Substitutions in a minibinder against a bacterial heptosyltransferase

Target, bacterial heptosyltransferase (possibly a single domain): MNLLITRHDKIGDFVVTLPLFKAIKEQYPNTKITALVSKINYKFAKDIEFIDDVILYNTNDFPRTLQDIKSKNFDASISAYIDTQLGKILYKSGIKKRVAPATKLAQFYFNKRIRQRRSKALKTEWQYNLELAKAIFPEIKLDFSKPLLNIKEKKTKELFFILDLVVVVMET

Starting minibinder: PPKRSVRLIIELPADYNGDAPDGSILFFLEDEDGKREIPIDEFFDIVEALQTGKDPPYKDAEFVTVIRPRQ

Computed backbone of the complex, before any changes:
Amino acid sequence: MNLLITRHDKIGDFVVTLPLFKAIKEQYPNTKITALVSKINYKFAKDIEFIDDVILYNTNDFPRTLQDIKSKNFDASISAYIDTQLGKILYKSGIKKRVAPATKLAQFYFNKRIRQRRSKALKTEWQYNLELAKAIFPEIKLDFSKPLLNIKEKKTKELFFILDLVVVVMET
Amino acid sequence: PPKRSVRLIIELPADYNGDAPDGSILFFLEDEDGKREIPIDEFFDIVEALQTGKDPPYKDAEFVTVIRPRQ
Repeated sequence: MNLLITRHDKIGDFVVTLPLFKAIKEQYPNTKITALVSKINYKFAKDIEFIDDVILYNTNDFPRTLQDIKSKNFDASISAYIDTQLGKILYKSGIKKRVAPATKLAQFYFNKRIRQRRSKALKTEWQYNLELAKAIFPEIKLDFSKPLLNIKEKKTKELFFILDLVVVVMET
Repeated sequence: PPKRSVRLIIELPADYNGDAPDGSILFFLEDEDGKREIPIDEFFDIVEALQTGKDPPYKDAEFVTVIRPRQ
């Protein structure tokens, strides 16, 4: 399976989506995972072991970003954050299964819309992101009772190796 | 002066549950002359023009977005 995961906004929000990438890669190791990221996150994303490839989301070059996505022939996409520009790009890319939160008008460019009521803040942001994965992987385990605590302990060793100070800032 | 009212309409399938195929959700533009179906790209071009204030499709118009199930 060839999967695109999009998080094209600021660095802190990209880091909060890393549990989504890791959970999919750990449970579905044959899935090729490509990240669509903003310029500020591009170099960081390329250094992450559980992200197989990275595409730059260039808002000033829509045809280039669209071409880069089309050339990879993704089977599905998961977008943790959406806007109209992203929705339009993914719609035109020909990806058949496009997963998004059921929020904003931009959701109507996607065909797998997940109602999450994020405004009620009943869950953490990374938990909401993990729920999106069920649209593609209905049997994915989302209740890792201590996945972030295990990530924090491994983060002291593994993420510190990969992410250094950035992940430590997110932890606090 | 009173502004003309224009409606941007999203019509959902009657059995809509968030998992709807491409093309099953319909987009309309409605003004005093009537209602017409528009492509999704035209719908969002109008939304963008309204959000940015650039090249508004109607001078001095108020826009309302309506999301409803198909009757």

All structures and binding outcomes below were computed, and none was measured.

Candidate 1. The first substitution, D19P, replaced a binder loop aspartate that lay against target Lys112 and formed a salt bridge with it. The calculation strongly disfavored it relative to the starting design, which remained the reference. No reliable bound arrangement emerged. Proline removes the charge and restricts the backbone, so it may have both broken the salt bridge and distorted the neighboring backbone hydrogen bonds to the target.

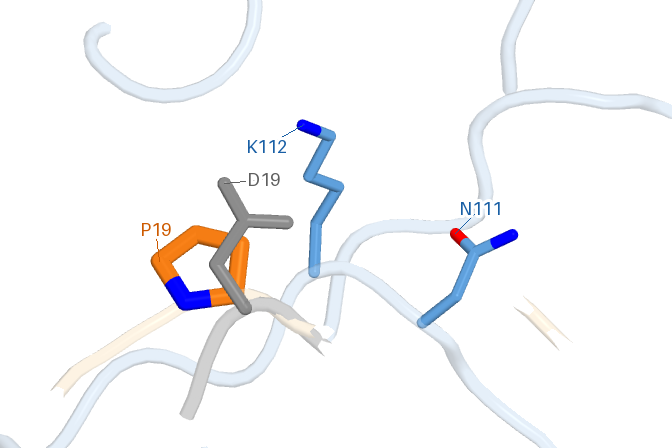
D19P beside target Asn111 and Lys112, with the old side chain in gray, the new one in orange and target residues in blue. The close-ups each come from a single predicted structure, whose polar contacts are dashed; the text follows the consensus of the predictions, so the two can differ.

Candidate 2. G18M added a side chain in the same loop, where Gly18 hydrogen-bonded through its backbone to target Arg113. Predicted stability was about unchanged, and the reference stood. Met18 kept the backbone-to-backbone bond and rested against Arg113, but binder Tyr16 lost its contact with that arginine and binder Ala20 lost its bond to target Asn111. Gains and losses probably canceled.

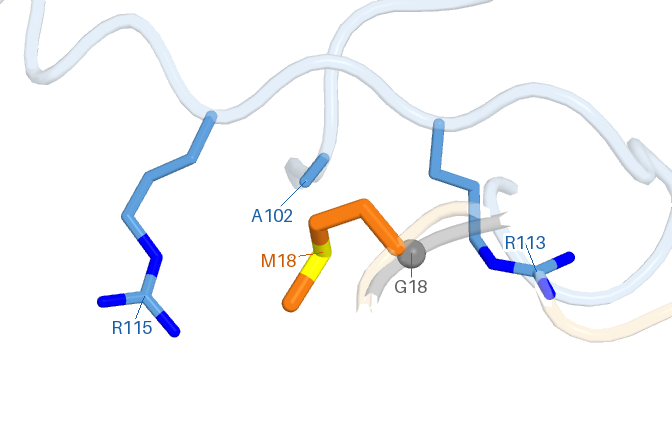
G18M with target Ala102, Arg113 and Arg115.

Candidate 3. In the binder's first strand, I10Q replaced an isoleucine that packed against target Phe108. It was predicted to destabilize the complex and was dropped. The binder could not be placed with confidence. A polar amide is likely a poor partner for this phenyl ring, which was surrounded by hydrophobic binder side chains.

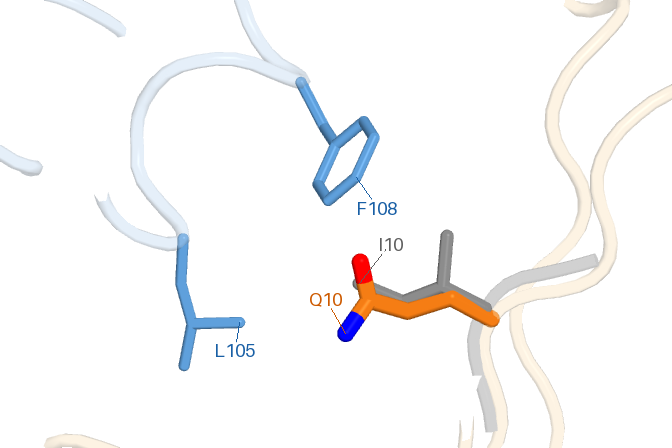
I10Q with target Leu105 and Phe108.

Candidate 4. L12E+Y16A+D19H altered strand residue Leu12, which touched target Phe108, and loop residues Tyr16 and Asp19, which met target Arg113 and Lys112, respectively. The set was disfavored by the calculation and discarded. Its binding geometry was uncertain. A charge beside the phenyl ring, a shortened side chain and the loss of an acid could each have contributed, but their effects could not be separated.

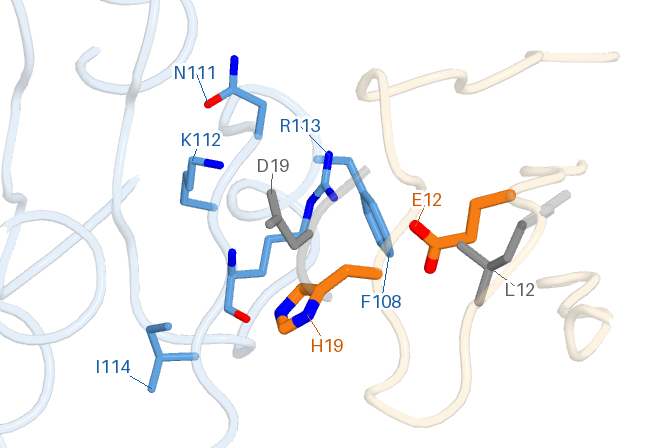
D19H and L12E laid onto the earlier design's pose, with target Phe108, Asn111, Lys112, Arg113 and Ile114.

Candidate 5. On the binder's helix, D41L removed an aspartate that formed a salt bridge with target Lys92 and a hydrogen bond with target Tyr109. The calculation favored this candidate, and it became the reference. Leu41 packed against target Lys88, Tyr91, Lys92 and Tyr109. The tyrosine rings and the hydrocarbon stems of the lysines apparently offered a nonpolar surface, and covering it seemed worth more than the polar bonds given up.

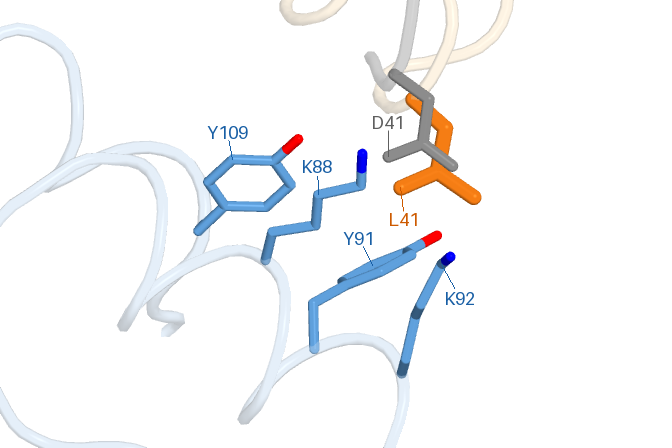
D41L among target Lys88, Tyr91, Lys92 and Tyr109.

Candidate 6. V47A shortened a binder helix residue that had no persistent contact with the target. The complex was predicted to be destabilized, so Val47 was retained. Ala47 made no persistent contact either, leaving the result unexplained by the interface. The valine may have supported the binder's own packing.

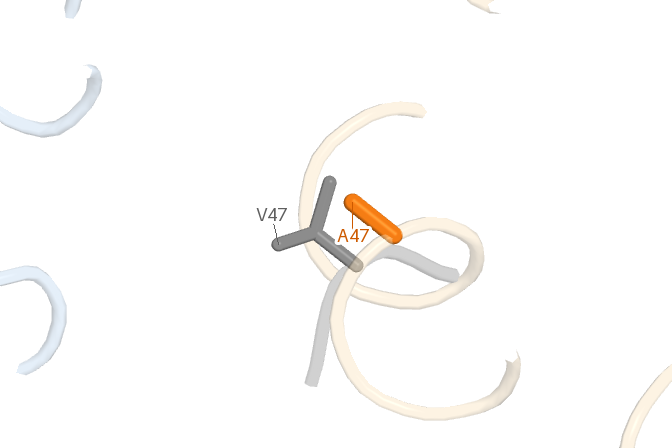
V47A, with no target residue close enough to be drawn.

Candidate 7. V6I+I10V+F63W changed the binder's first and fourth strands, where only Ile10 among these residues had touched the target consistently, at Phe108. Together the substitutions were predicted to stabilize the complex, and all were carried into the new reference. Val10 still met Phe108, while Ile6 and Trp63 formed no lasting target contacts. Binder Phe43 now packed against target Leu105. Repacking within the binder might have brought it there, although no single substitution could be credited.

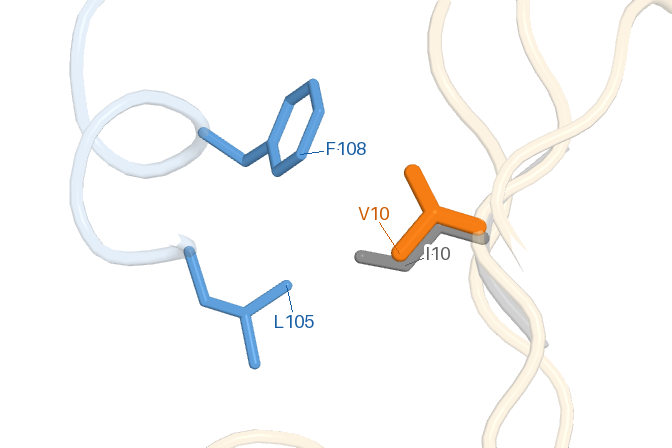
I10V with target Leu105 and Phe108.

Candidate 8. I25K put a lysine in place of a binder loop isoleucine that leaned on target Phe108. A large destabilization was predicted, and the reference was kept. The calculation found no convincing way to seat the binder. A positive charge was probably ill suited to the hydrophobic cluster around Phe108, especially with target Arg113 nearby.

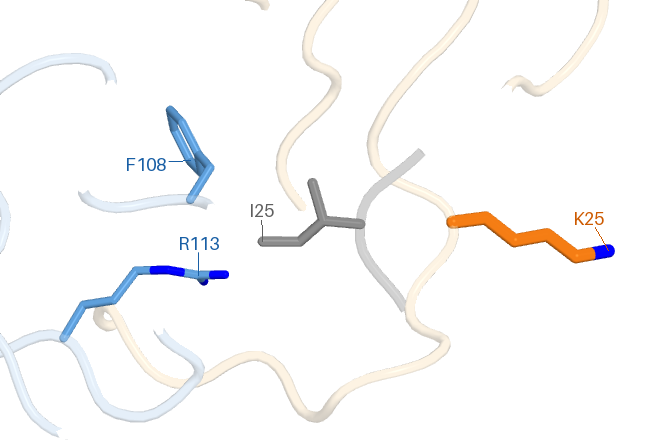
I25K with target Phe108 and Arg113.

Candidate 9. F43L replaced the binder helix phenylalanine that rested on target Leu105. It was heavily disfavored by the calculation and was not kept. Leu43 made no steady target contact. Binder Leu41 also lost target Lys88 and Tyr109, and binder Phe44 lost target Ala106. New contacts from binder Asp22 to target Tyr91, and from the backbone of binder Ile40 to target Tyr109, did not compensate. The pattern suggested that the larger ring helped position the whole helix.

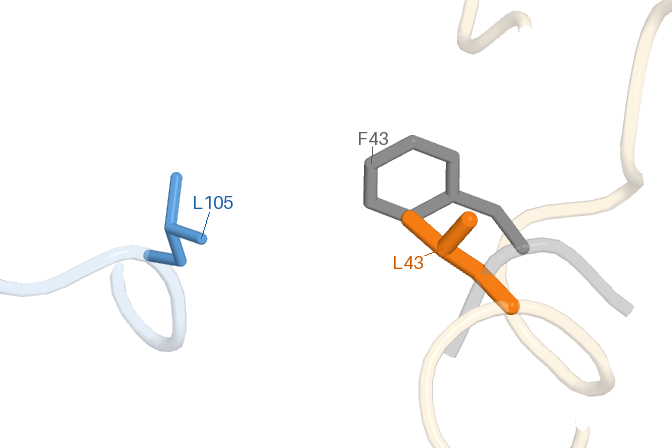
F43L with target Leu105.

Candidate 10. With I25F, an aromatic ring replaced the binder isoleucine beside target Phe108. The calculation disfavored it, and Ile25 stayed. Phe25 touched both Phe108 and target Arg113, so the listed partners alone did not explain the setback. Taken with the lysine result, it suggested that this position needed a compact hydrophobic side chain, perhaps to fit against the rest of the binder.

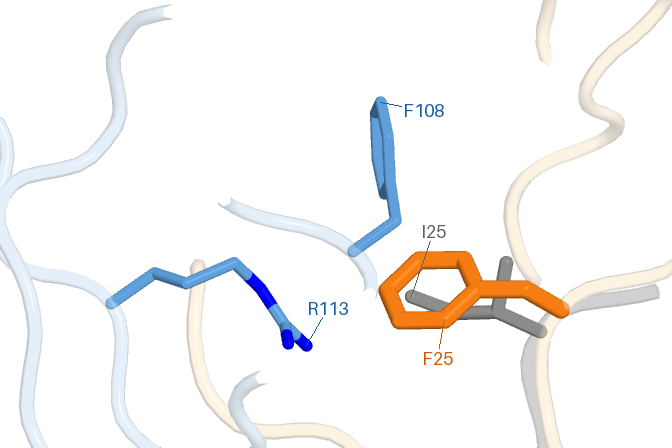
I25F with target Phe108 and Arg113.

Candidate 11. G18Y placed a tyrosine at the loop glycine whose backbone bonded to target Arg113. The calculation was essentially indifferent, and the reference did not change. Tyr18 preserved the backbone-to-backbone bond and lay against target Ala102, Arg113 and Arg115. Binder Asp19 gained packing against target Lys112, while binder Ile25 lost Phe108. As with methionine, a large side chain seemed to be accommodated by trading contacts, with no net predicted benefit.

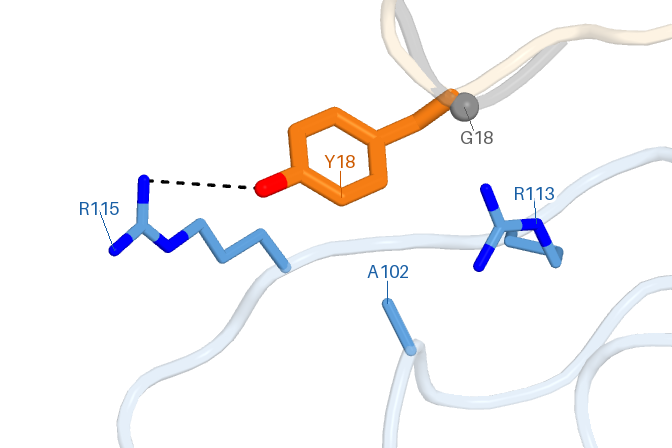
G18Y with target Ala102, Arg113 and Arg115.

Candidate 12. Before the substitution F44L, binder helix residue Phe44 spanned target Thr84, Leu105, Ala106 and Tyr109. The change was predicted to destabilize the complex severely and was set aside. Leu44 reached only Leu105 and Tyr109. In addition, binder Phe43 came away from target Leu105, and binder Tyr16 from target Arg113. Leucine was probably too small to fill the site, loosening the fit elsewhere.

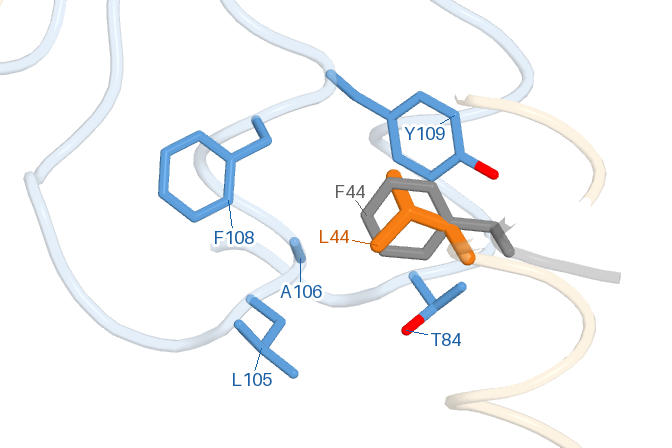
F44L with target Thr84, Leu105, Ala106, Phe108 and Tyr109.

Candidate 13. D19E lengthened the binder loop acid paired with target Lys112. It was neither favored nor disfavored to any clear degree, so Asp19 remained. Glu19 maintained the salt bridge and also packed against the lysine. In contrast to proline, either acid appeared to serve, presumably because the flexible lysine could adjust to the difference in reach.

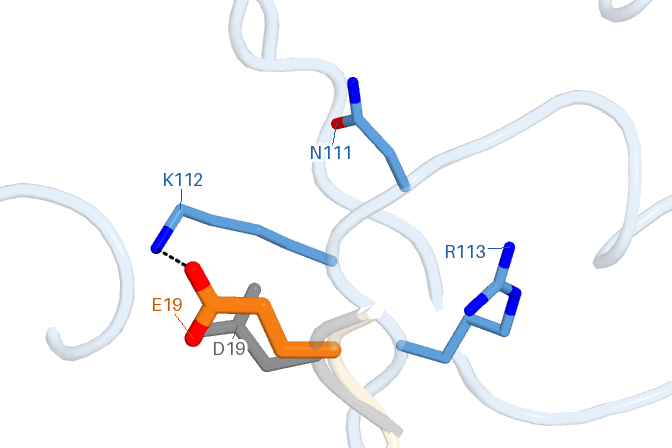
D19E with target Asn111, Lys112 and Arg113.

Candidate 14. Y16D exchanged the binder loop tyrosine lying against target Arg113 for an aspartate. Stabilization of the complex was predicted, and this candidate took over as the reference. Asp16 formed a salt bridge with Arg113, and binder Asp22 gained a hydrogen bond to target Asn111. Binder Gly18 kept only its backbone-to-backbone bond with Arg113, and binder Ile25 no longer touched target Phe108. Charge pairing likely suited this basic stretch of the target better than ring packing had.

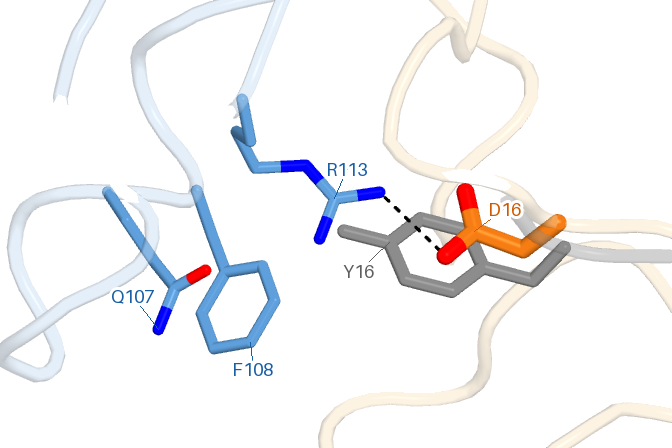
Y16D with target Gln107, Phe108 and Arg113.

Candidate 15. D22I+F27L+F44L touched several parts of the interface. Binder loop residue Asp22 had paired with target Arg98 and bonded to Asn111, strand residue Phe27 had packed against target Phe108, and helix residue Phe44 had covered target Thr84, Leu105, Ala106 and Tyr109. The calculation strongly disfavored the combination, leaving the reference in place. No dependable model of the complex resulted. F44L had been very costly alone and might have sufficed here, so the effects of the other substitutions remained unknown.

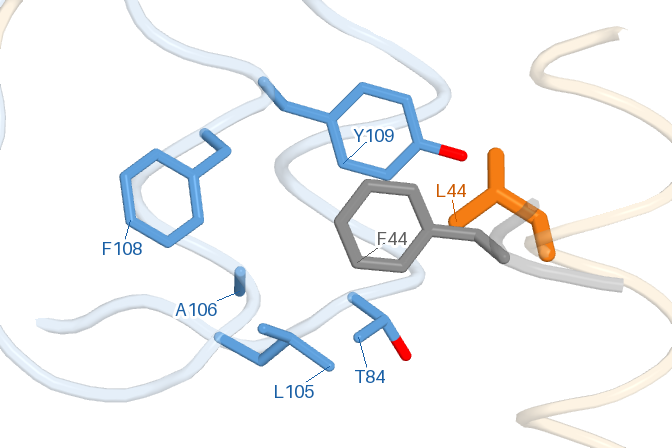
F44L laid onto the earlier design's pose, with target Thr84, Leu105, Ala106, Phe108 and Tyr109.

Candidate 16. A20I enlarged a binder loop alanine whose backbone bonded to that of target Asn111. This substitution was predicted to destabilize the complex and was not adopted. Ile20 kept the bond, and binder Asp22 gained packing against Asn111, so the contacts offered no clear explanation. A bulky, branched side chain may have strained the loop.

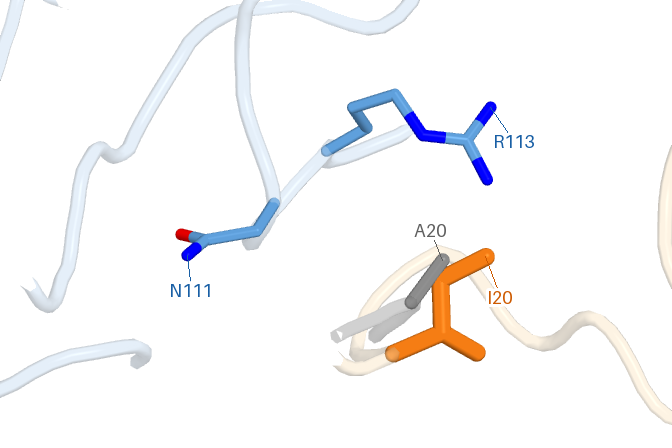
A20I with target Asn111 and Arg113.

The best design overall was candidate 14, which carried V6I+I10V+Y16D+D41L+F63W. The calculation favored it over the starting design by a wide margin and modeled its interface with confidence.

Final minibinder: PPKRSIRLIVELPADDNGDAPDGSILFFLEDEDGKREIPILEFFDIVEALQTGKDPPYKDAEWVTVIRPRQ

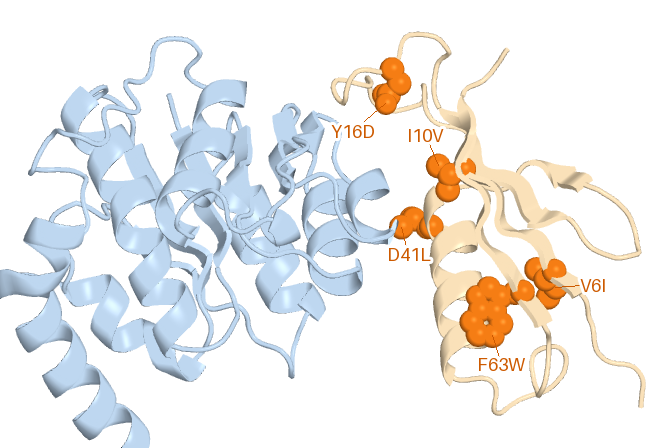
The whole final complex, with the target in pale blue, the binder in pale orange and side chains that differ from the start as orange spheres.

For this target, the predictions favored hydrophobic coverage of its helical surface. Binder Val10, Leu12, Phe27 and Ile67 surrounded target Phe108. On the binder's helix, Ile40 and Leu41 covered target Tyr91 and Tyr109, with leucine preferred over aspartate at 41. Phe43, Phe44 and, in the final model, Val47 met target Leu105, while Asp45 paired with target Lys88. Positions 43 and 44 both called for the phenyl ring, since leucine at either was strongly disfavored.

Along the target's basic strands, the predictions favored an acidic binder loop: Asp16 for Arg113, Asp or Glu at 19 for Lys112, and Asp22 for Arg98 and Asn111. Backbone hydrogen bonds from binder positions 18 and 20 completed this edge, and larger side chains at 18 were tolerated without gain. The changes to avoid, by the same predictions, were proline at 19, isoleucine at 20, alanine at 47, phenylalanine at 25, and polar or charged side chains near target Phe108, as with Gln10 and Lys25.